# Tuning a minibinder against shikimate kinase

The target is shikimate kinase from Flavobacteriaceae: MKIVLVGYMASGKSTVGRLLARQLGVEFIDLDDYIEQHQKKSIKTIFSEKGEIFFRKLEHQMLAEVLEKEKSIILSTGGGTPCYGTNMVTILNQSDHSIYLNLSIPNLVERISKEKDNRPLVKNIADEELPEFIGKHLFERRPYYLQAKHILDCNNLDAETVVGRIKELL

The starting design is a 75-residue minibinder: MLTEFIKQVEIILKEAMEFHKKYGKVEGAKKFLKALAKLLGIEYEYDEDEPFDEEEFMETAEKMLEFLEKKRENQ

The site centers on the target's Phe139, Arg142, Pro143 and Leu146, flanked by Ile105, Glu132 and a strand carrying Ile151 and Asp153. The binder meets it mainly with its first two helices and the loop between them. Below, residues numbered above 100 belong to the target, and the rest to the binder.

All structures and binding outcomes here are computer predictions, not measurements. Each trial mutates the current lead, the best design so far, and is compared with it.

## 1. Positions 19 and 23

Does the design bind more tightly with phenylalanine 19 to tryptophan and tyrosine 23 to asparagine? No, predicted binding is far weaker.

Phe19 nestles among the target's Ile105, Glu132, Gly135, Lys136 and Phe139, while Tyr23 leans on Glu132. The variant cannot be placed reliably on the target. Tryptophan may be too bulky, or asparagine too short, but their effects can't be separated.

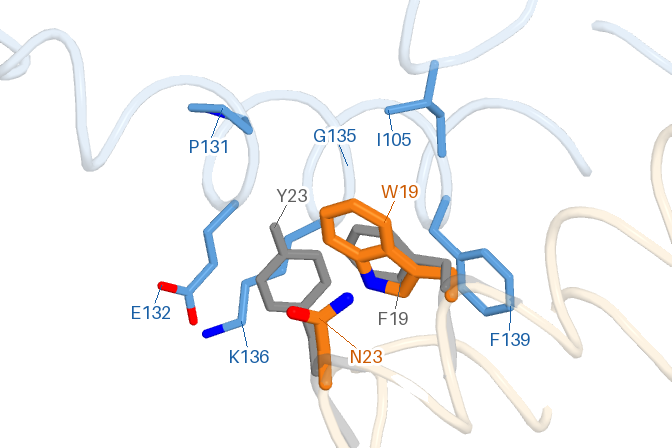
Phenylalanine 19 to tryptophan and tyrosine 23 to asparagine, with old side chains gray, new ones orange, and target residues including Ile105, Glu132 and Phe139 blue. Here and below, any dashes link polar atoms that lie close in one sampled model; the text goes by what most predictions agree on, which may be fewer bonds.

## 2. Positions 16 and 25

Alanine 16 to arginine, with lysine 25 to leucine: good idea or bad? Bad, as modelled binding drops.

Arg16 touches the target's Phe139 just as alanine does, but the binder's Phe32 loses its hold on that ring. Position 25 has no lasting contact either way. A long, charged side chain may disturb the nonpolar packing around Phe139.

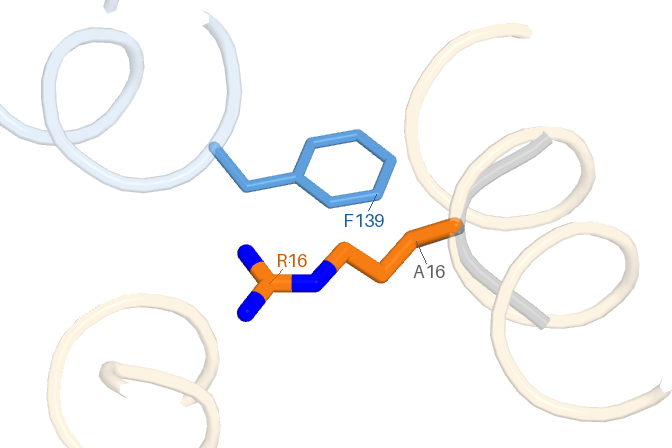
Alanine 16 to arginine, with the target's Phe139.

## 3. Positions 13 and 39

Do leucine 13 to phenylalanine and leucine 39 to isoleucine make the binder stick better? No, they make predicted binding much worse.

The binder shifts on the target. Residue 39 leaves Leu146 for Pro143, Tyr144 and Gln147, and the first helix trades contacts with Asp153, Asn102 and Ser104 for ones with Leu146 and Phe139. Neither residue at 13 steadily touches the target, so the larger ring might act by distorting the binder itself.

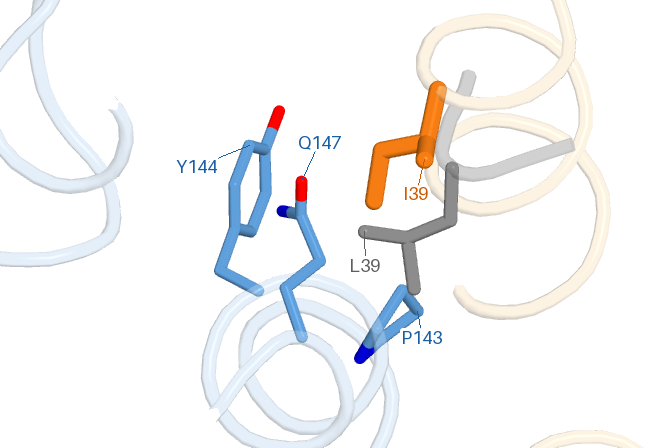
Leucine 39 to isoleucine, with the old binder overlaid on the new pose beside the target's Pro143, Tyr144 and Gln147.

## 4. Positions 23 and 56

Is the variant with tyrosine 23 to histidine and glutamate 56 to arginine predicted to be the better binder? No, it is predicted to be worse.

His23 keeps tyrosine's contact with Glu132, and position 56, on the third helix, never settles against the target. The contacts don't explain the loss, though the smaller ring or the reversed charge could contribute.

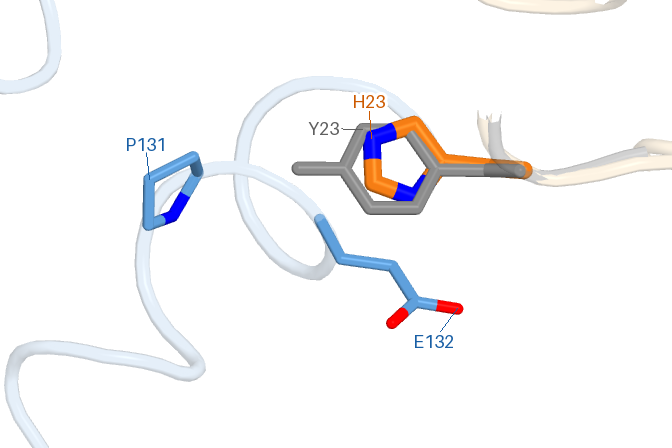
Tyrosine 23 to histidine, with the target's Pro131 and Glu132.

## 5. Positions 39 and 46

Does pairing leucine 39 to isoleucine with tyrosine 46 to phenylalanine tighten binding? No, computed binding is about as tight, and the current lead stays.

Ile39 takes over leucine's contact with Leu146, loop residue 46 stays out of the interface, and Lys31 picks up Tyr144. Since isoleucine is tolerated here, Phe13 becomes the likelier culprit in trial 3.

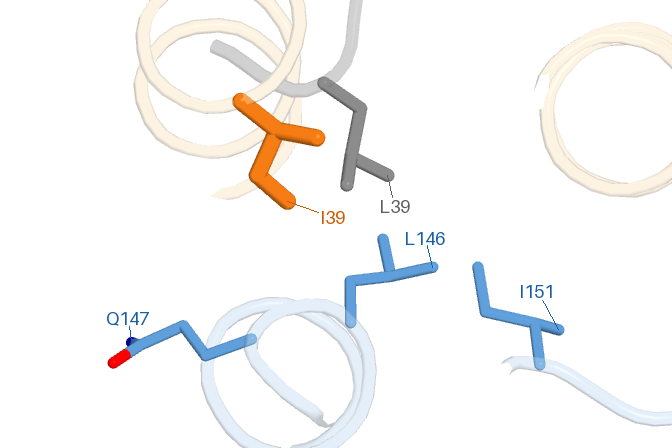
Leucine 39 to isoleucine, with the target's Leu146, Gln147 and Ile151.

## 6. Positions 5 and 20

Are phenylalanine 5 to lysine and histidine 20 to valine a good idea for binding? Yes, predicted affinity rises, and this becomes the current lead.

Phe5 only grazes Ile151, whereas Lys5 lies against it and hydrogen-bonds to the backbone of Ala148. Lysine offers both a greasy stem and a polar tip. Val20 adds a nonpolar contact with Phe139 that histidine lacks. Either mutation could account for the gain, which comes despite Leu39 slipping from Leu146.

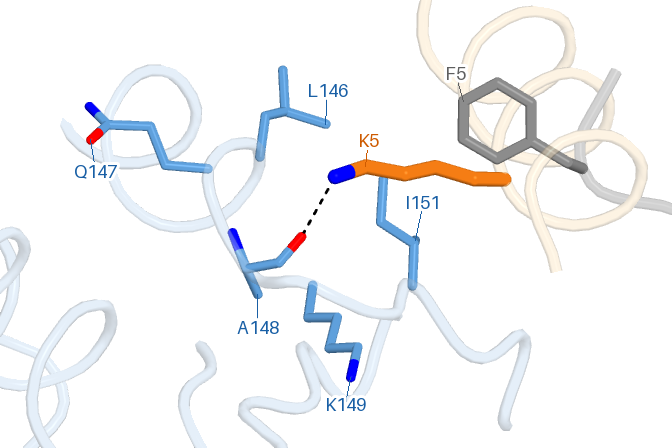
Phenylalanine 5 to lysine, with target residues including Ala148 and Ile151.

## 7. Positions 19 and 28

Would phenylalanine 19 to arginine and glycine 28 to leucine help the binder stick? No, predicted binding falls sharply.

No trustworthy bound arrangement emerges. Arginine puts a charge where Phe19's ring meets Ile105 and Phe139, and leucine adds bulk to a loop where Gly28 just brushes Phe139. Either could spoil the fit.

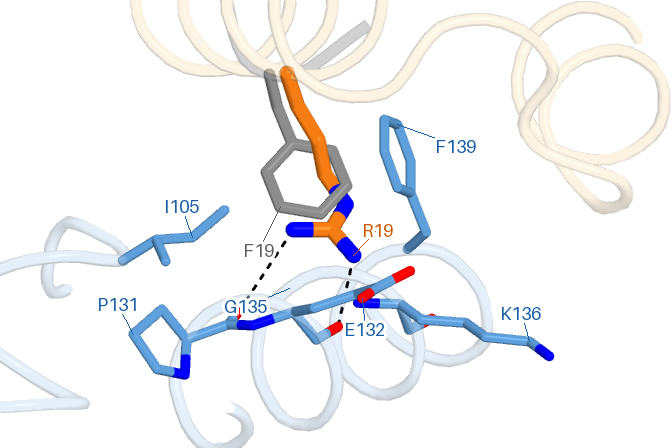
Phenylalanine 19 to arginine, with target residues including Ile105, Lys136 and Phe139.

## 8. Positions 15 and 39

Should we expect a better binder from glutamate 15 to tyrosine and leucine 39 to phenylalanine? No, the prediction is far worse.

Glu15 rests against Ser104 and Ile105, hydrogen-bonds to the Ile105 backbone and forms a salt bridge with Arg142. Uncharged Tyr15 keeps none of this, probably the main cost. Phe39 also gives up leucine's faint touch on Leu146, and Lys31 loses a hydrogen bond to Tyr144.

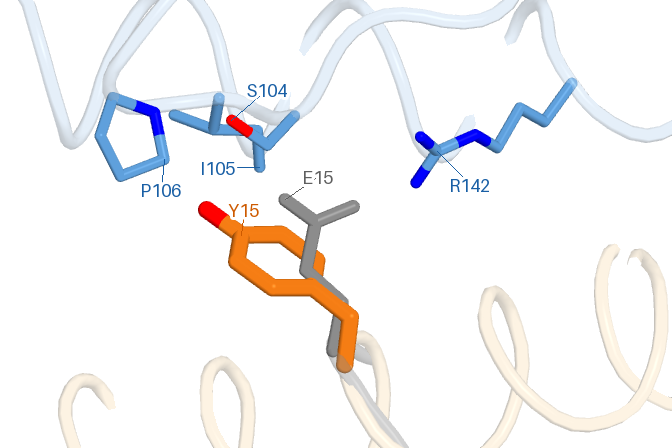
Glutamate 15 to tyrosine, with the target's Ser104, Ile105, Pro106 and Arg142.

## 9. Positions 36 and 39

Is binding tighter with leucine 36 to isoleucine and leucine 39 to isoleucine? Yes, it is modelled as tighter, and both mutations join the current lead.

On the second helix, Ile36 keeps the contact with Leu146, and Ile39 restores one that had faded. Elsewhere, Glu27 meets Glu140 and Lys31 meets Pro143, while Phe19 loses Phe139. Isoleucine branches closer to the backbone than leucine, which may let this pair fit Leu146 more snugly.

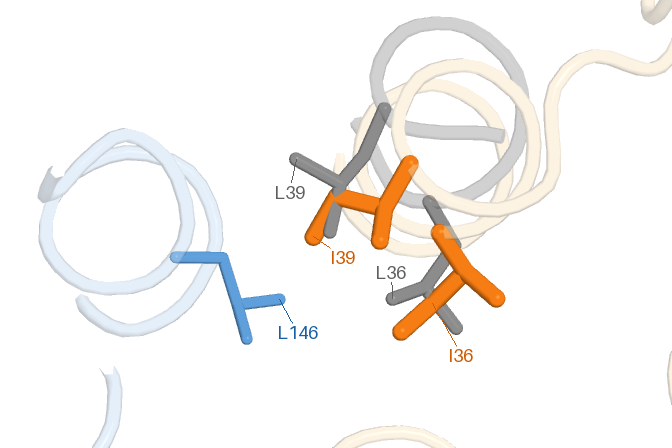
Leucines 36 and 39 to isoleucine, with the target's Leu146.

## 10. Positions 15 and 16

Glutamate 15 to lysine, plus alanine 16 to glycine: good or bad for binding? Bad, since computed affinity drops.

Lys15 loses all of glutamate's contacts, as one might expect of a positive charge near Arg142. Gly16 lacks alanine's methyl group and hardly reaches Phe139. Although Ala29 gains that ring, Ile12 parts from Asn102, Phe19 from Glu132, and Ile36 from Leu146.

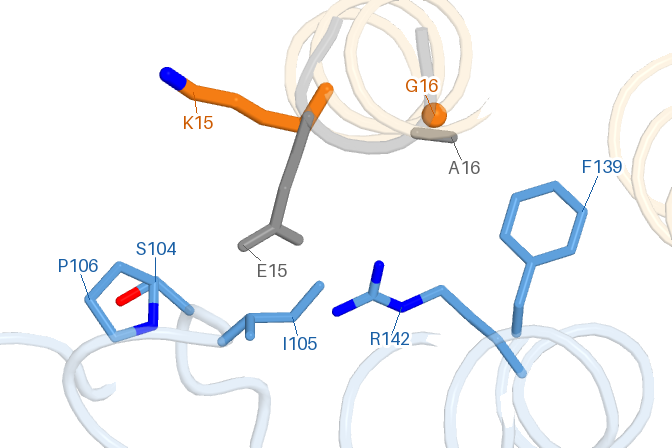
Glutamate 15 to lysine and alanine 16 to glycine, with target residues including Ile105, Phe139 and Arg142.

## 11. Positions 23 and 35

Does the binder hold on better with tyrosine 23 to glutamine and alanine 35 to glycine? No, its predicted grip weakens.

Gln23 still touches Glu132, but Gly35 gives up alanine's contacts with Pro143 and Leu146. Phe32 and Ile36 also lose Leu146, and Glu27 loses Glu140, though Phe19 regains Phe139. Glycine may leave a gap and loosen the second helix, and the missing ring at 23 could matter too.

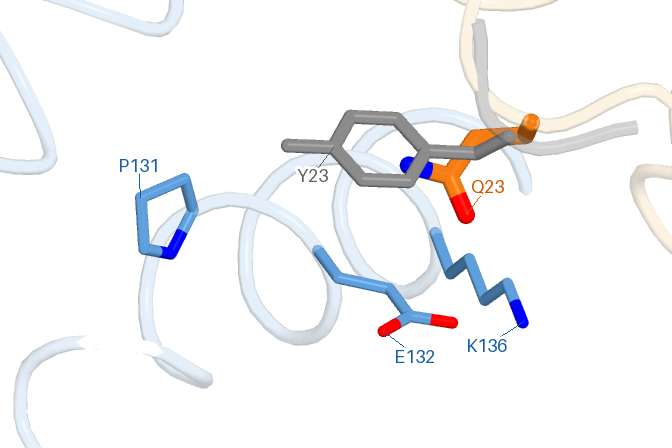
Tyrosine 23 to glutamine, with the target's Pro131, Glu132 and Lys136.

## 12. Positions 6 and 23

Are isoleucine 6 to glutamate and tyrosine 23 to tryptophan predicted to give a better binder? Yes, and the current lead takes on both.

Position 6 has no lasting target contact either way, and Trp23 lies against Glu132 as tyrosine does, so the contacts offer no clear explanation. A broader ring may cover more surface, consistent with the losses when 23 is asparagine, histidine or glutamine. However, no trial changes that position alone.

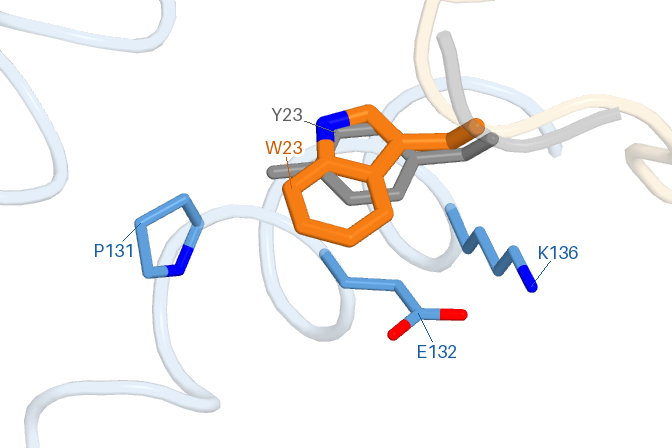
Tyrosine 23 to tryptophan, with the target's Pro131, Glu132 and Lys136.

## 13. Positions 15 and 27

Does the variant with glutamate 15 to aspartate and glutamate 27 to asparagine bind more tightly? No, it is predicted to bind about as tightly, so neither mutation is kept.

Though shorter, Asp15 preserves the Ile105 hydrogen bond and the Arg142 salt bridge, suggesting that the carboxylate matters more than the length. Asn27 stays against Glu140 and adds a hydrogen bond to it. The first helix also gains contacts with Leu152 and Asp153, without evident benefit.

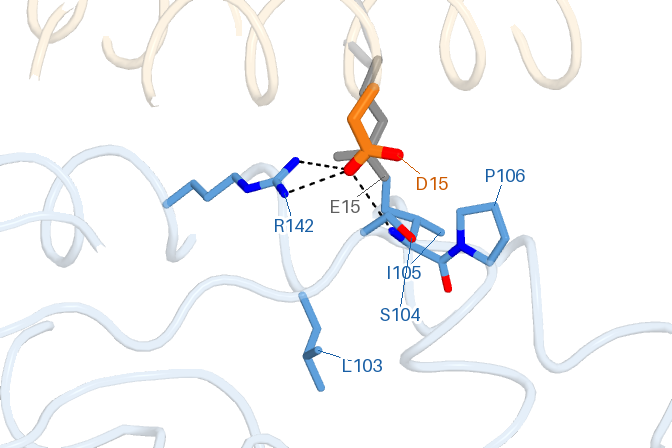
Glutamate 15 to aspartate, with target residues including Ser104, Ile105 and Arg142.

## 14. Positions 8 and 31

Is it a good or bad idea to combine glutamine 8 to glutamate with lysine 31 to leucine? Neither, really. Modelled binding holds steady, and the current lead stands.

Glu8 keeps glutamine's contacts with Ile151 and Asp153 and hydrogen-bonds to the Asp153 backbone, but brings two negative charges together. Leu31 retains Pro143 and adds Tyr144. The gains and the repulsion may cancel.

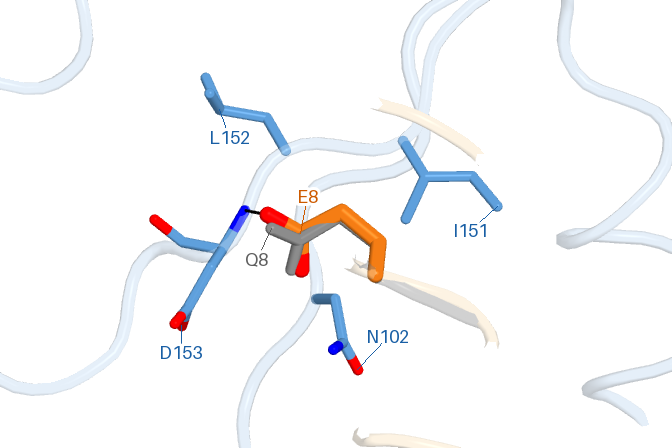
Glutamine 8 to glutamate, with the target's Asn102, Ile151, Leu152 and Asp153.

## 15. Positions 8 and 39

Can glutamine 8 to histidine and isoleucine 39 to tyrosine make the binder stick better? No, computed binding is far worse.

His8 keeps Ile151 and Asp153, adds Leu152 and hydrogen-bonds to the Ile151 backbone. Tyr39 loses isoleucine's contact with Leu146. That looks like the costlier change, since phenylalanine there also fails to engage the target, though neither ring is tested alone.

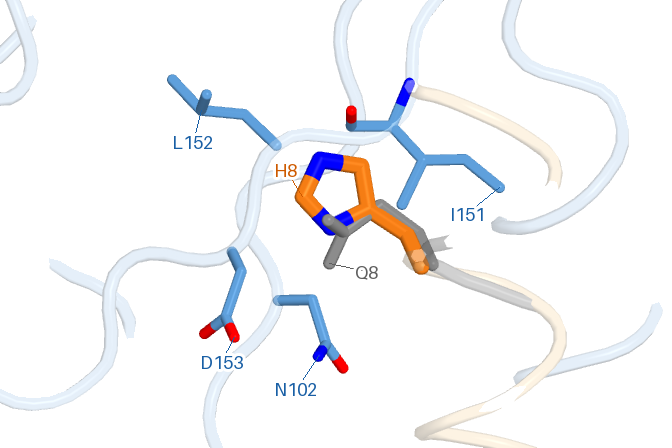
Glutamine 8 to histidine, with the target's Asn102, Ile151, Leu152 and Asp153.

## 16. Positions 25 and 35

Is a better binder predicted with lysine 25 to asparagine and alanine 35 to valine? No, the prediction is comparable, and neither is carried forward.

Loop residue 25 only skims Lys136 in both designs. Val35 keeps alanine's contacts with Pro143 and Leu146, and Lys31 gains Tyr144. Position 35 seems to have room for a little more nonpolar bulk.

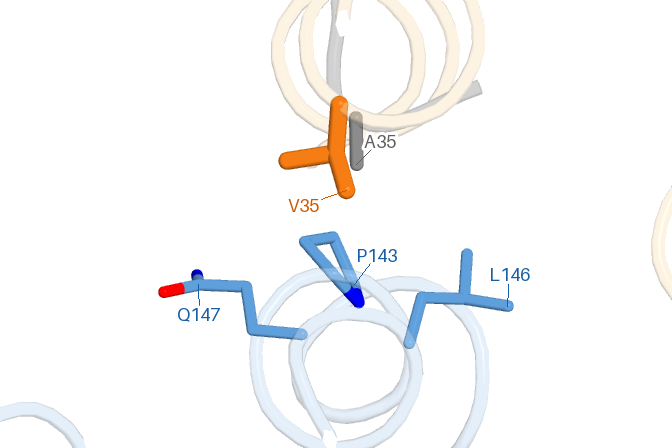
Alanine 35 to valine, with the target's Pro143, Leu146 and Gln147.

## What this target wants

The best design overall comes from trial 12: MLTEKEKQVEIILKEAMEFVKKWGKVEGAKKFLKAIAKILGIEYEYDEDEPFDEEEFMETAEKMLEFLEKKRENQ

It differs from the start at Lys5, Glu6, Val20, Trp23, Ile36 and Ile39. Its predicted binding is far better, and its interface is modelled with confidence.

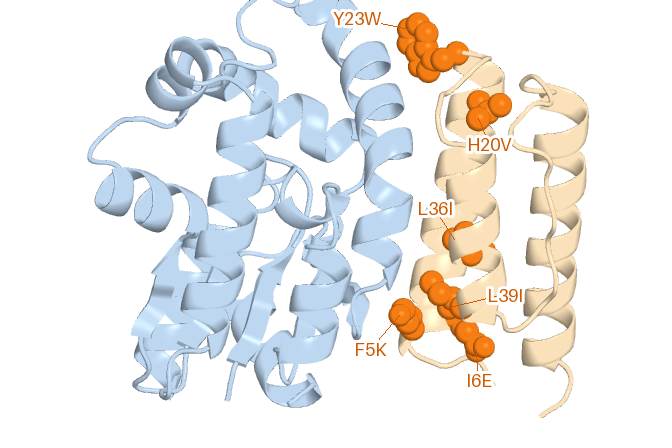
The final complex, with the target pale blue, the binder pale orange and the side chains that differ from the start as orange spheres.

Because the mutations come in pairs, preferences at single positions are inferences. The predictions favor nonpolar cover for two target residues. Phe139 is surrounded by the binder's Ala16, Phe19, Val20, Val26, Phe32 and Phe57, and Leu146 by Phe32, Ala35, Ile36 and Ile39. Size appears to matter: phenylalanine suits 19, alanine 16, valine 20, alanine or valine 35, and isoleucine both 36 and 39.

Around that center, they favor glutamate or aspartate at 15 to engage Arg142 and the Ile105 backbone, lysine at 5 to reach the Ala148 backbone, and a large aromatic ring at 23 against Glu132. Positions 8, 27 and 31 appear to allow some variation.

The predictions argue against removing the carboxylate at 15, putting tryptophan or arginine at 19, or shrinking 23. Glycine at 16 or 35, arginine at 16, leucine at 28 and aromatic rings at 13 or 39 also turn up only in variants with weaker predicted binding.